Interviewer: What is the target, and what is the binder?

Designer: The target is a bacterial protein containing a 4-oxalocrotonate tautomerase domain, a fold best known from small enzymes. The binder is a nanobody, numbered here sequentially along its chain.

Interviewer: Here are the two sequences.
Target: MPVFQAHLPADRFTSEQKRALGAALPQALNDALGIPAEDQFVTINTHSPDELFLDPSYGDVQRTQDAVIITVLFTAERPLADKRALVQAIAENASVALGIGENDVFIALVPVPRENFSFGHGRLQLAPDVPLA
Starting nanobody: QVQLVESGGGLVQAGGSLRLSCAASGFTLNKYLVGWYRQAPGKEREFVAAIYFKFGVTYYADSVKGRFTISRDNAKNTVYLQMNSLKPEDTAVYYCAVRRRKSSGWLEGIDYWGQGTQVTVSS

Here is the predicted structure of the unmutated complex.
């Protein structure tokens, strides 16, 4: 159910690495939280040098030209320990898939209420469908 | 000690099958792209197939697509190459190799090579 949005520099990663990243991000949910890797949504976006700007040293983390941003839309009910486990798993799995250091993996976790996902048909499938009698 | 050990090679008639194994010791394959490569006498080493061990995503050279299948066993820290419909041109020494860092080609950036196992396909 979480949605992953990966932003990569253009021309620095192969199609094979992007396919691996598409599998790696859902696997991080399983690694960290025991959530099945199936039924997940991933977008992988590439940007020219004029469209992706990642600070080379913000927060005392040194970044190379291979640096990426991964945004995760996920439910707001998760405790801090789960968030810590998830960012560790994402950093590790993206590092393996793309062949980059974990220093180059910038992650934002964006909390979304469960009822704010529409899977299709203009419906909120995780909201109550039937009113109380 | 870090090692990759190939096994399962041998002599087989054309149209036959073999299953190669690559077992890693001294390290886990979970962080690697694991590949099979081959080298025939007098030729350069070439890419055959690869798998991201942790993610199960696979890749094949055009010459083996539909005939060879790469797979893994996480519990045994092992990668397999099932080779079906073998042809005499598949005769080569087959090598297992691993790579962690990105590179521009299949043969670049290899961290460890196995010793190789001979596959001979007779007509």
């Amino acid at each position: 159910m979480p949605v992953f949005q990966a932003h990569l520099p253009a021309d620095r990663f192969t199609s094979e690495q992007k396919r691996a990243l598409g599998a790696a991000l859902p696997q991080a949910l399983n690694d960290a939280l025991g959530i099945p890797a199936e039924d997940q949504f991933v977008t992988i976006n590439t940007h020219s040098p004029d469209e992706l700007f990642l600070d080379p040293s913000y927060g005392d983390v040194q970044r190379t030209q291979d640096a990426v941003i991964i945004t995760v839309l996920f439910t707001a009910e998760r405790p801090l320990a789960d968030k810590r486990a998830l960012v560790q798993a994402i950093a590790e799995n993206a590092s393996v898939a793309l062949g980059i250091g974990e220093n180059d993996v910038f992650i934002a976790l964006v909390p979304v209420p469960r009822e704010n996902f529409s899977f299709g048909h203009g419906r909120l499938q995780l909201a109550p469908d039937v009113p109380l009698a | 000690q870090v090692q990759l050990v190939e096994s399962g090679g041998g002599l087989v008639q054309a149209g036959g099958s073999l299953r190669l194994s690559c077992a890693a010791s001294g390290f886990t394959l979970n962080k690697y792209l694991v590949g099979w490569y081959r080298q025939a006498p007098g030729k350069e080493r070439e890419f055959v197939a690869a798998i991201y061990f942790k993610f199960g995503v696979t890749y094949y050279a055009d010459s083996v697509k539909g005939r060879f299948t790469i797979s893994r066993d996480n519990a045994k820290n092992t990668v397999y190459l099932q080779m079906n419909s073998l042809k005499p041109e598949d005769t080569a020494v087959y090598y297992c190799a691993v790579r962690r860092r990105k590179s521009s080609g299949w043969l670049e950036g290899i961290d460890y090579w196995g010793q190789g196992t001979q596959v001979t396909v007779s007509s």
Where on the target does the nanobody sit?

Designer: It sits mainly on two helical stretches, E16 to D31 and E92 to L98, plus loop residues such as R12, F13, D66 and G99. Small non-polar residues (A20, A23, A24, V96, A97) lie among charged ones. In the starting design, CDR2 supplies F55 to the non-polar part and K54 to D31, while CDR3 places K102 by D66. Structures and binding changes alike are a computer model's forecasts, not observations.

Interviewer: The starting design is the first reference. What happens with K31->Y in CDR1 together with Y52->F in CDR2?

Designer: The pair is predicted to be damaging, so the reference stays. Before, K31 rests against the target's V96, and Y52 covers A20 and A97 while its side chain hydrogen-bonds to A97's backbone. The model is unsure where either new side chain goes. Phenylalanine has no hydroxyl to keep that bond, which may contribute, but the two mutations can't be separated.

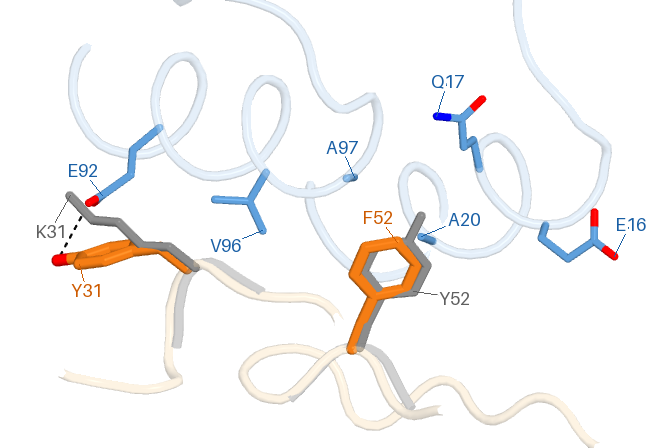
K31->Y and Y52->F near target residues E92, V96, A20 and A97, with the old side chains gray, the new ones orange and the target's residues blue. Throughout, dashed lines are the polar contacts of just the one model drawn; the description keeps to bonds found in a majority of the models.

Interviewer: Next, two CDR3 mutations, R101->F and S103->A?

Designer: Predicted affinity is higher, and this mutant becomes the reference. R101 only grazes the target's G99, I100 and G101; F101 lies firmly against G99 and I100. Position 103 has no lasting target contact either way. Neighbouring R100 also gains a side-chain hydrogen bond to S95's backbone. An aromatic ring probably suits this uncharged loop better than a charge does.

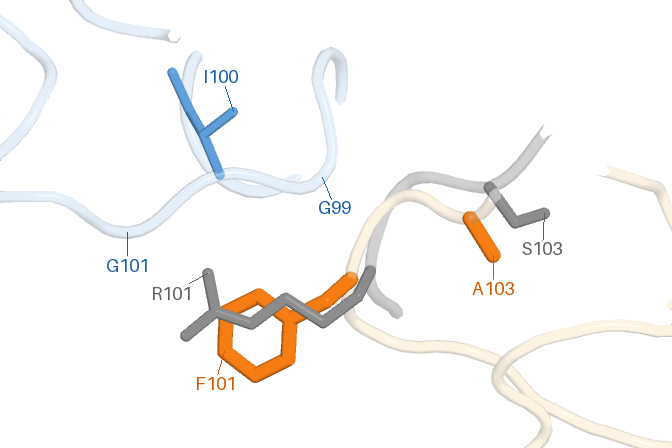
R101->F and S103->A beside target loop residues G99, I100 and G101.

Interviewer: And in CDR2, Y52->W with F55->N?

Designer: Computed binding goes down sharply, and the reference is kept. F55 had been nestled among the target's A24, Q27, N93, V96 and A97, with Y52 over A20 and A97. Neither replacement is placed reliably. Asparagine is small and polar, a likely poor substitute for a ring in non-polar surroundings, though W52 may share the blame.

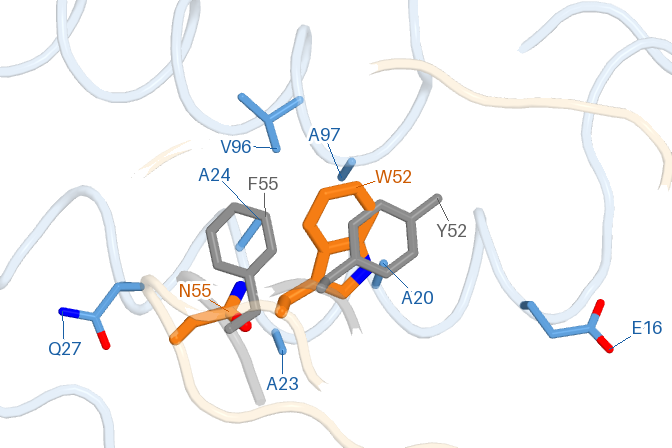
Y52->W and F55->N near target residues A20, A24, V96 and A97.

Interviewer: What about Y59->W in CDR2 and R100->L in CDR3?

Designer: The modelled interface deteriorates badly, so the reference doesn't change. Y59 touches the target's E16 and hydrogen-bonds to its backbone; R100 hydrogen-bonds to both the backbone and side chain of S95. Both new residues are modelled without certainty. Leucine can't form R100's polar bonds, a plausible part of the loss.

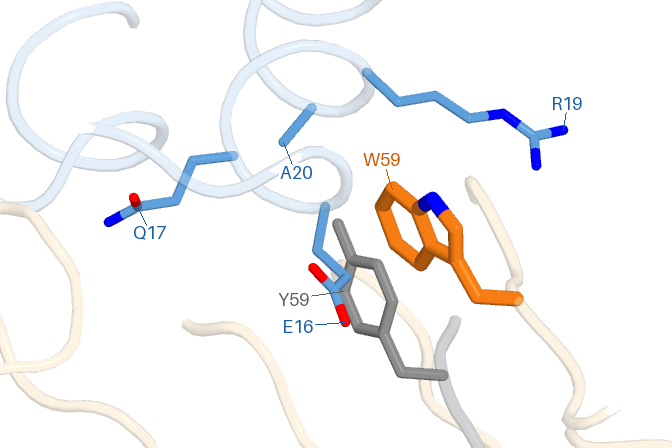
Y59->W near target residues E16, Q17, R19 and A20.

Interviewer: Then T58->R and Y59->L, side by side in CDR2?

Designer: This mutant is predicted to be advantageous and becomes the reference. L59 still lies against the target's E16 but gives up the hydrogen bond, and R58 finds no stable partner where T58 had brushed R19. Y52 also loses its bond to A97's backbone. The listed contacts look poorer, not richer, so they don't explain the gain.

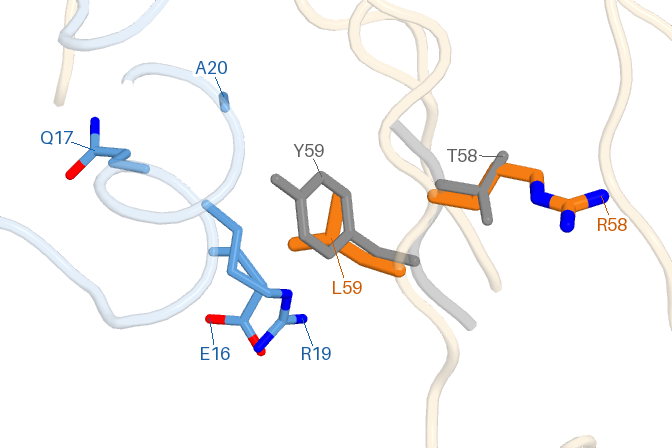
T58->R and Y59->L near target residues E16, Q17, R19 and A20.

Interviewer: How does Y32->S in CDR1 fare with V57->W in CDR2?

Designer: Predicted affinity is far lower; the reference holds. Y32 makes only slight contact with the target's V96, while V57 sits on R19 and A20. The model can't settle either new side chain. Tryptophan is much bulkier than valine and may not fit there, but Y32->S could matter just as much.

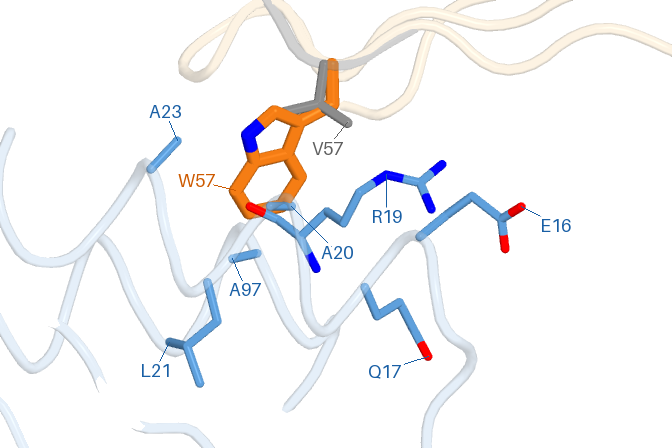
V57->W laid onto the reference pose, near target residues E16, R19, A20 and A23.

Interviewer: F55->V in CDR2, with R100->K in CDR3?

Designer: That is strongly damaging by prediction, and the reference remains. V55 keeps to the target's A20, A23, A24 and Q27 but no longer reaches N93, V96 or A97. K100 keeps the positive charge yet loses both bonds to S95. Valine's smaller size probably leaves part of the site uncovered, but the pair hides each mutation's share.

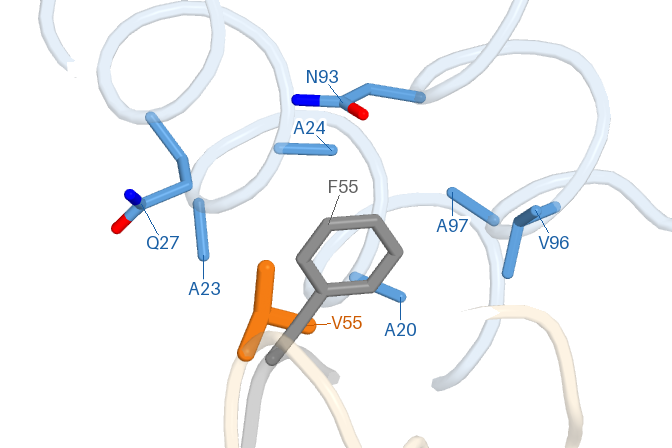
F55->V near target residues A24, Q27, N93, V96 and A97.

Interviewer: Now L59->Y, which restores the starting residue, alongside K102->P in CDR3?

Designer: Computed binding falls steeply, so the reference stands. K102 has a salt bridge with the target's D66, hydrogen bonds to R12 and G99, and contacts with F13 and I100, despite R12's like charge nearby. P102 has no dependable placement. Proline carries no charge to pair with D66, a likely cost, though L59->Y is also in play.

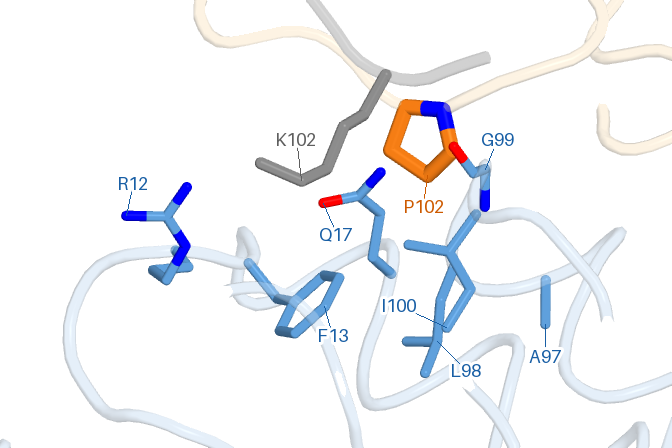
K102->P laid onto the reference pose, near target residues R12, F13, G99 and I100.

Interviewer: Y32->V in CDR1, on its own?

Designer: The modelled interface is far worse, and the reference is retained. Y32 had scarcely met the target's V96, and V32 meets nothing consistently, yet the whole pose shifts. K31 gains a salt bridge with E92, but R100 loses its bonds to S95 and K102 its bond to R12's backbone. Y32 may matter more for holding the binding pose than for direct contact.

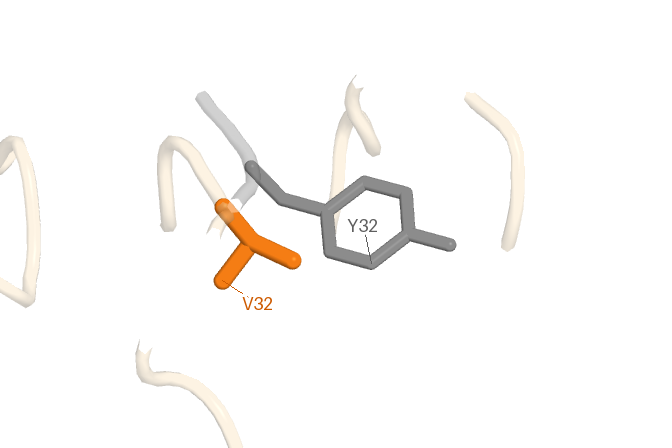
Y32->V in CDR1, with no target residue close enough to be drawn.

Interviewer: K54->N in CDR2 with R100->S in CDR3?

Designer: Predicted affinity drops heavily; the reference is unchanged. K54 pairs its charge with the target's D31 and hydrogen-bonds to N93. N54 keeps only a hydrogen bond to D31, plus contact with Q27. S100 has no lasting contact, so the S95 bonds go. K31 gains a salt bridge with E92, which evidently doesn't compensate. Losing two positive charges may hurt, in unknown proportions.

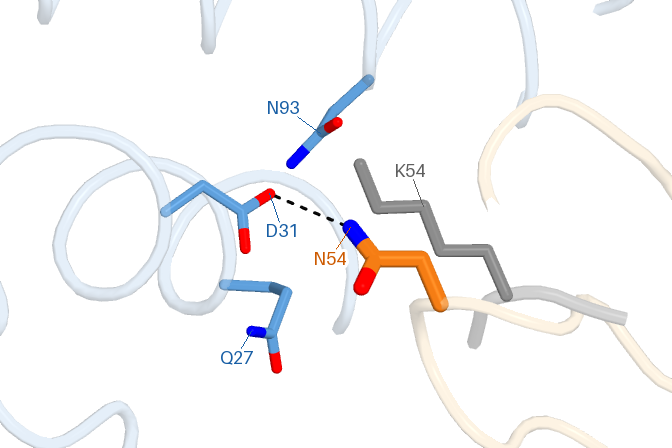
K54->N near target residues Q27, D31 and N93.

Interviewer: Y52->I and F55->P, both in CDR2?

Designer: The mutant is predicted to be severely damaging, leaving the reference in place. Y52 covers the target's A20 and A97, and F55 fills the space by A24, N93, V96 and A97. Both replacements are left without a trustworthy position. The pair removes two aromatic rings at once, a likely cause that can't be divided between them.

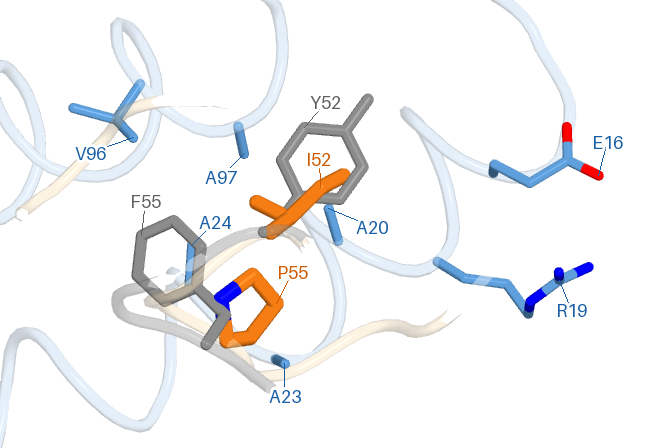
Y52->I and F55->P laid onto the reference pose, near target residues A20, A24, V96 and A97.

Interviewer: L59->E in CDR2, with R100->K in CDR3?

Designer: Computed binding goes down by a large margin, so the reference carries on. E59 forms a salt bridge with the target's R19 but puts a negative charge close to E16. K100 merely skims V96 and G99, without R100's bonds to S95. Repulsion at E16 may offset the new salt bridge, but either mutation could drive the loss.

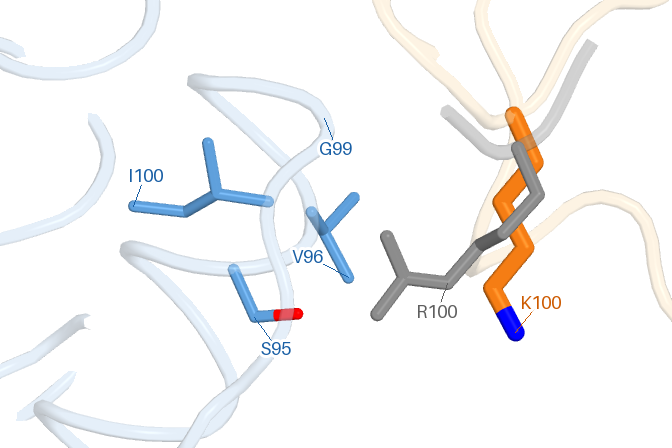
R100->K near target residues S95, V96, G99 and I100.

Interviewer: K54->Y and F55->R, neighbours in CDR2?

Designer: The modelled interface deteriorates greatly, and the reference survives. K54 gives up its salt bridge with the target's D31 and its bond to N93; F55 gives up A24, V96 and A97. Neither newcomer is positioned with any assurance. The swap takes charge from beside D31 and puts it among non-polar residues, a probable mismatch, though the pair can't be split.

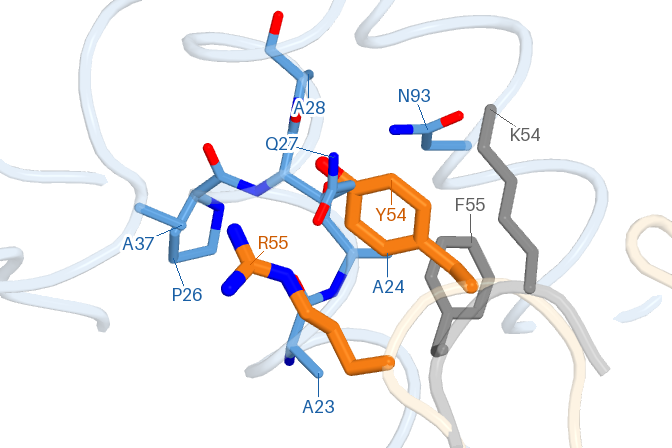
K54->Y and F55->R laid onto the reference pose, near target residues A23, A24, Q27 and N93.

Interviewer: R58->T alone, which returns CDR2 to its starting residue there?

Designer: Predicted affinity is higher, and this mutant is the new reference. R58 has no settled target contact, whereas T58's backbone hydrogen-bonds to the target's R19. Removing a positive charge near R19 may help. The comparison also clarifies the earlier pair: with T58 back, Y59->L is the only difference from the reference before that pair, so the model favors L59 itself.

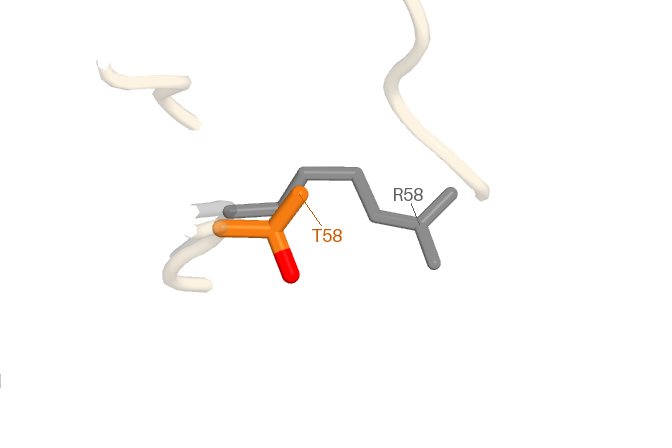
R58->T in CDR2, with no target residue close enough to be drawn.

Interviewer: And R100->W in CDR3, also alone?

Designer: This one is predicted to be highly damaging, so the reference persists. R100's bonds to the target's S95 and its contact with V96 vanish, and W100 finds no stable replacement. Nearby, F101 loses I100, and K102 loses its backbone bond to G99. Tryptophan's bulk and lack of charge both plausibly count against it.

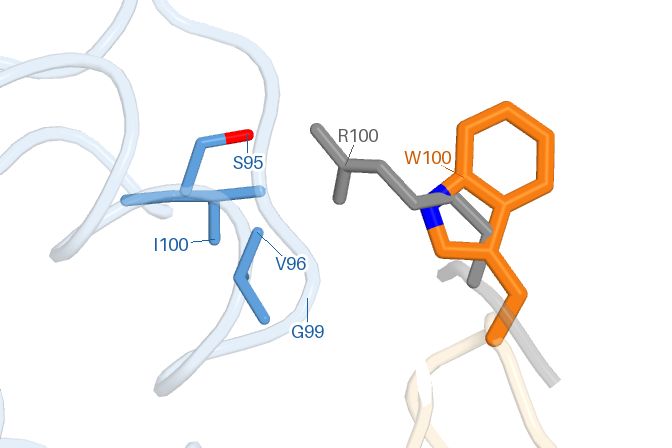
R100->W near target residues S95, V96, G99 and I100.

Interviewer: Y52->F comes round again, this time with V57->I in CDR2?

Designer: Computed binding goes up, and the mutant becomes the reference. F52 keeps the target's A20 and A97 and adds E16 and Q17; I57 holds the same R19 and A20 contacts as V57. Y52 had already lost its hydrogen bond to A97, so dropping the hydroxyl probably costs less than at the start. The gain still belongs to the pair.

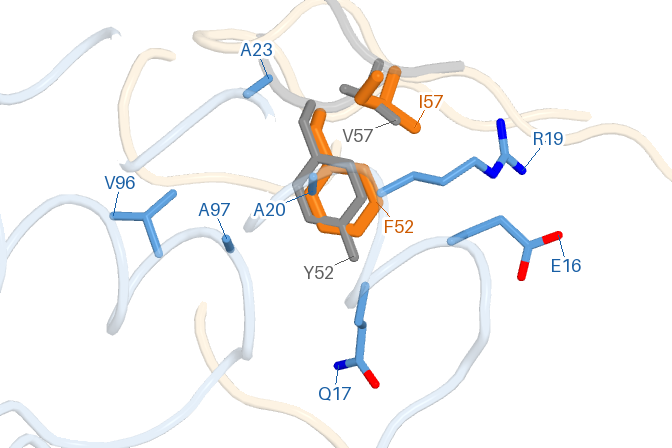
Y52->F and V57->I near target residues E16, Q17, R19, A20 and A97.

Interviewer: K31->L in CDR1, with F55->H in CDR2?

Designer: Predicted affinity is much lower, and the reference is not replaced. K31 has a salt bridge with the target's E92 and rests on V96; F55 reaches A23, A24, Q27, N93, V96 and A97. Neither substitute gets a reliable position. Leucine can't pair with E92, and histidine is more polar than phenylalanine, so both may contribute.

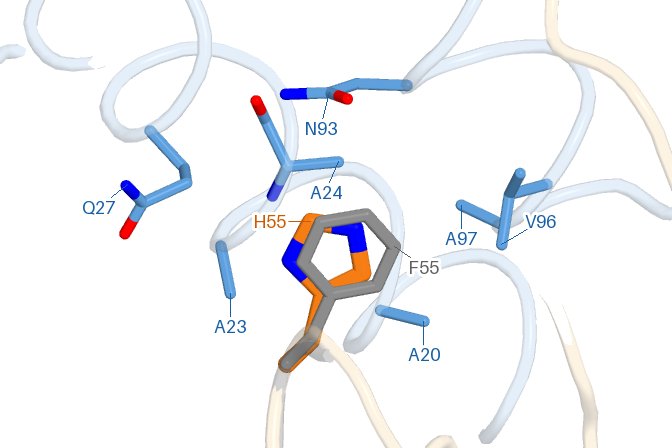
F55->H laid onto the reference pose, near target residues A23, A24, N93, V96 and A97.

Interviewer: Which design stands best overall?

Designer: The mutant that brought in F52 and I57, which also carries L59, F101 and A103. Its predicted affinity is far higher than the starting design's.
Best design: QVQLVESGGGLVQAGGSLRLSCAASGFTLNKYLVGWYRQAPGKEREFVAAIFFKFGITLYADSVKGRFTISRDNAKNTVYLQMNSLKPEDTAVYYCAVRRFKASGWLEGIDYWGQGTQVTVSS

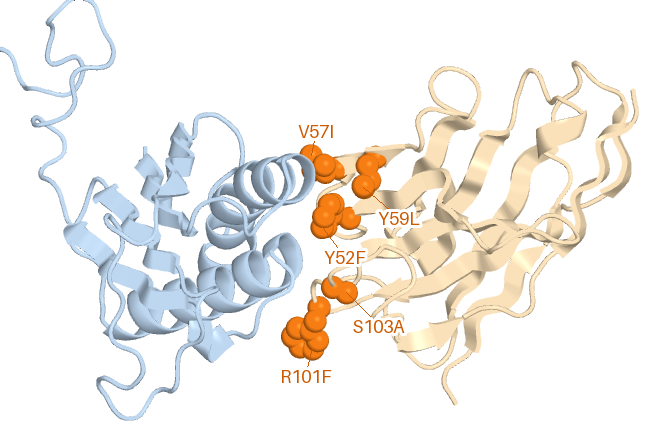
The whole complex, target pale blue and nanobody pale orange, with side chains that differ from the start as orange spheres.

Interviewer: So what does this target want from a binder?

Designer: The predictions favor a large aromatic at 55, against the target's A24, V96 and A97. Asparagine, valine, proline, arginine and histidine all do far worse there, though always alongside another mutation. Position 100 wants arginine for S95: tryptophan fails alone, and leucine, lysine and serine fail in pairs. Positive charge suits 54, facing D31, and 102, facing D66; at 31, lysine can pair with E92. Those three rest on paired tests only.

Interviewer: And the remaining positions?

Designer: Keep Y32, since valine alone is predicted to be very costly despite the sparse contact. At 59, leucine is favored over tyrosine, and at 58 threonine over arginine. Phenylalanine at 52 looks good beside I57 but not beside Y31, so its value may depend on context. At 57, a compact non-polar side chain fits the evidence, and at 101 an aromatic does, though both come from pairs. Above all, avoid polar or undersized residues at 55 and any loss of R100's bonds to S95.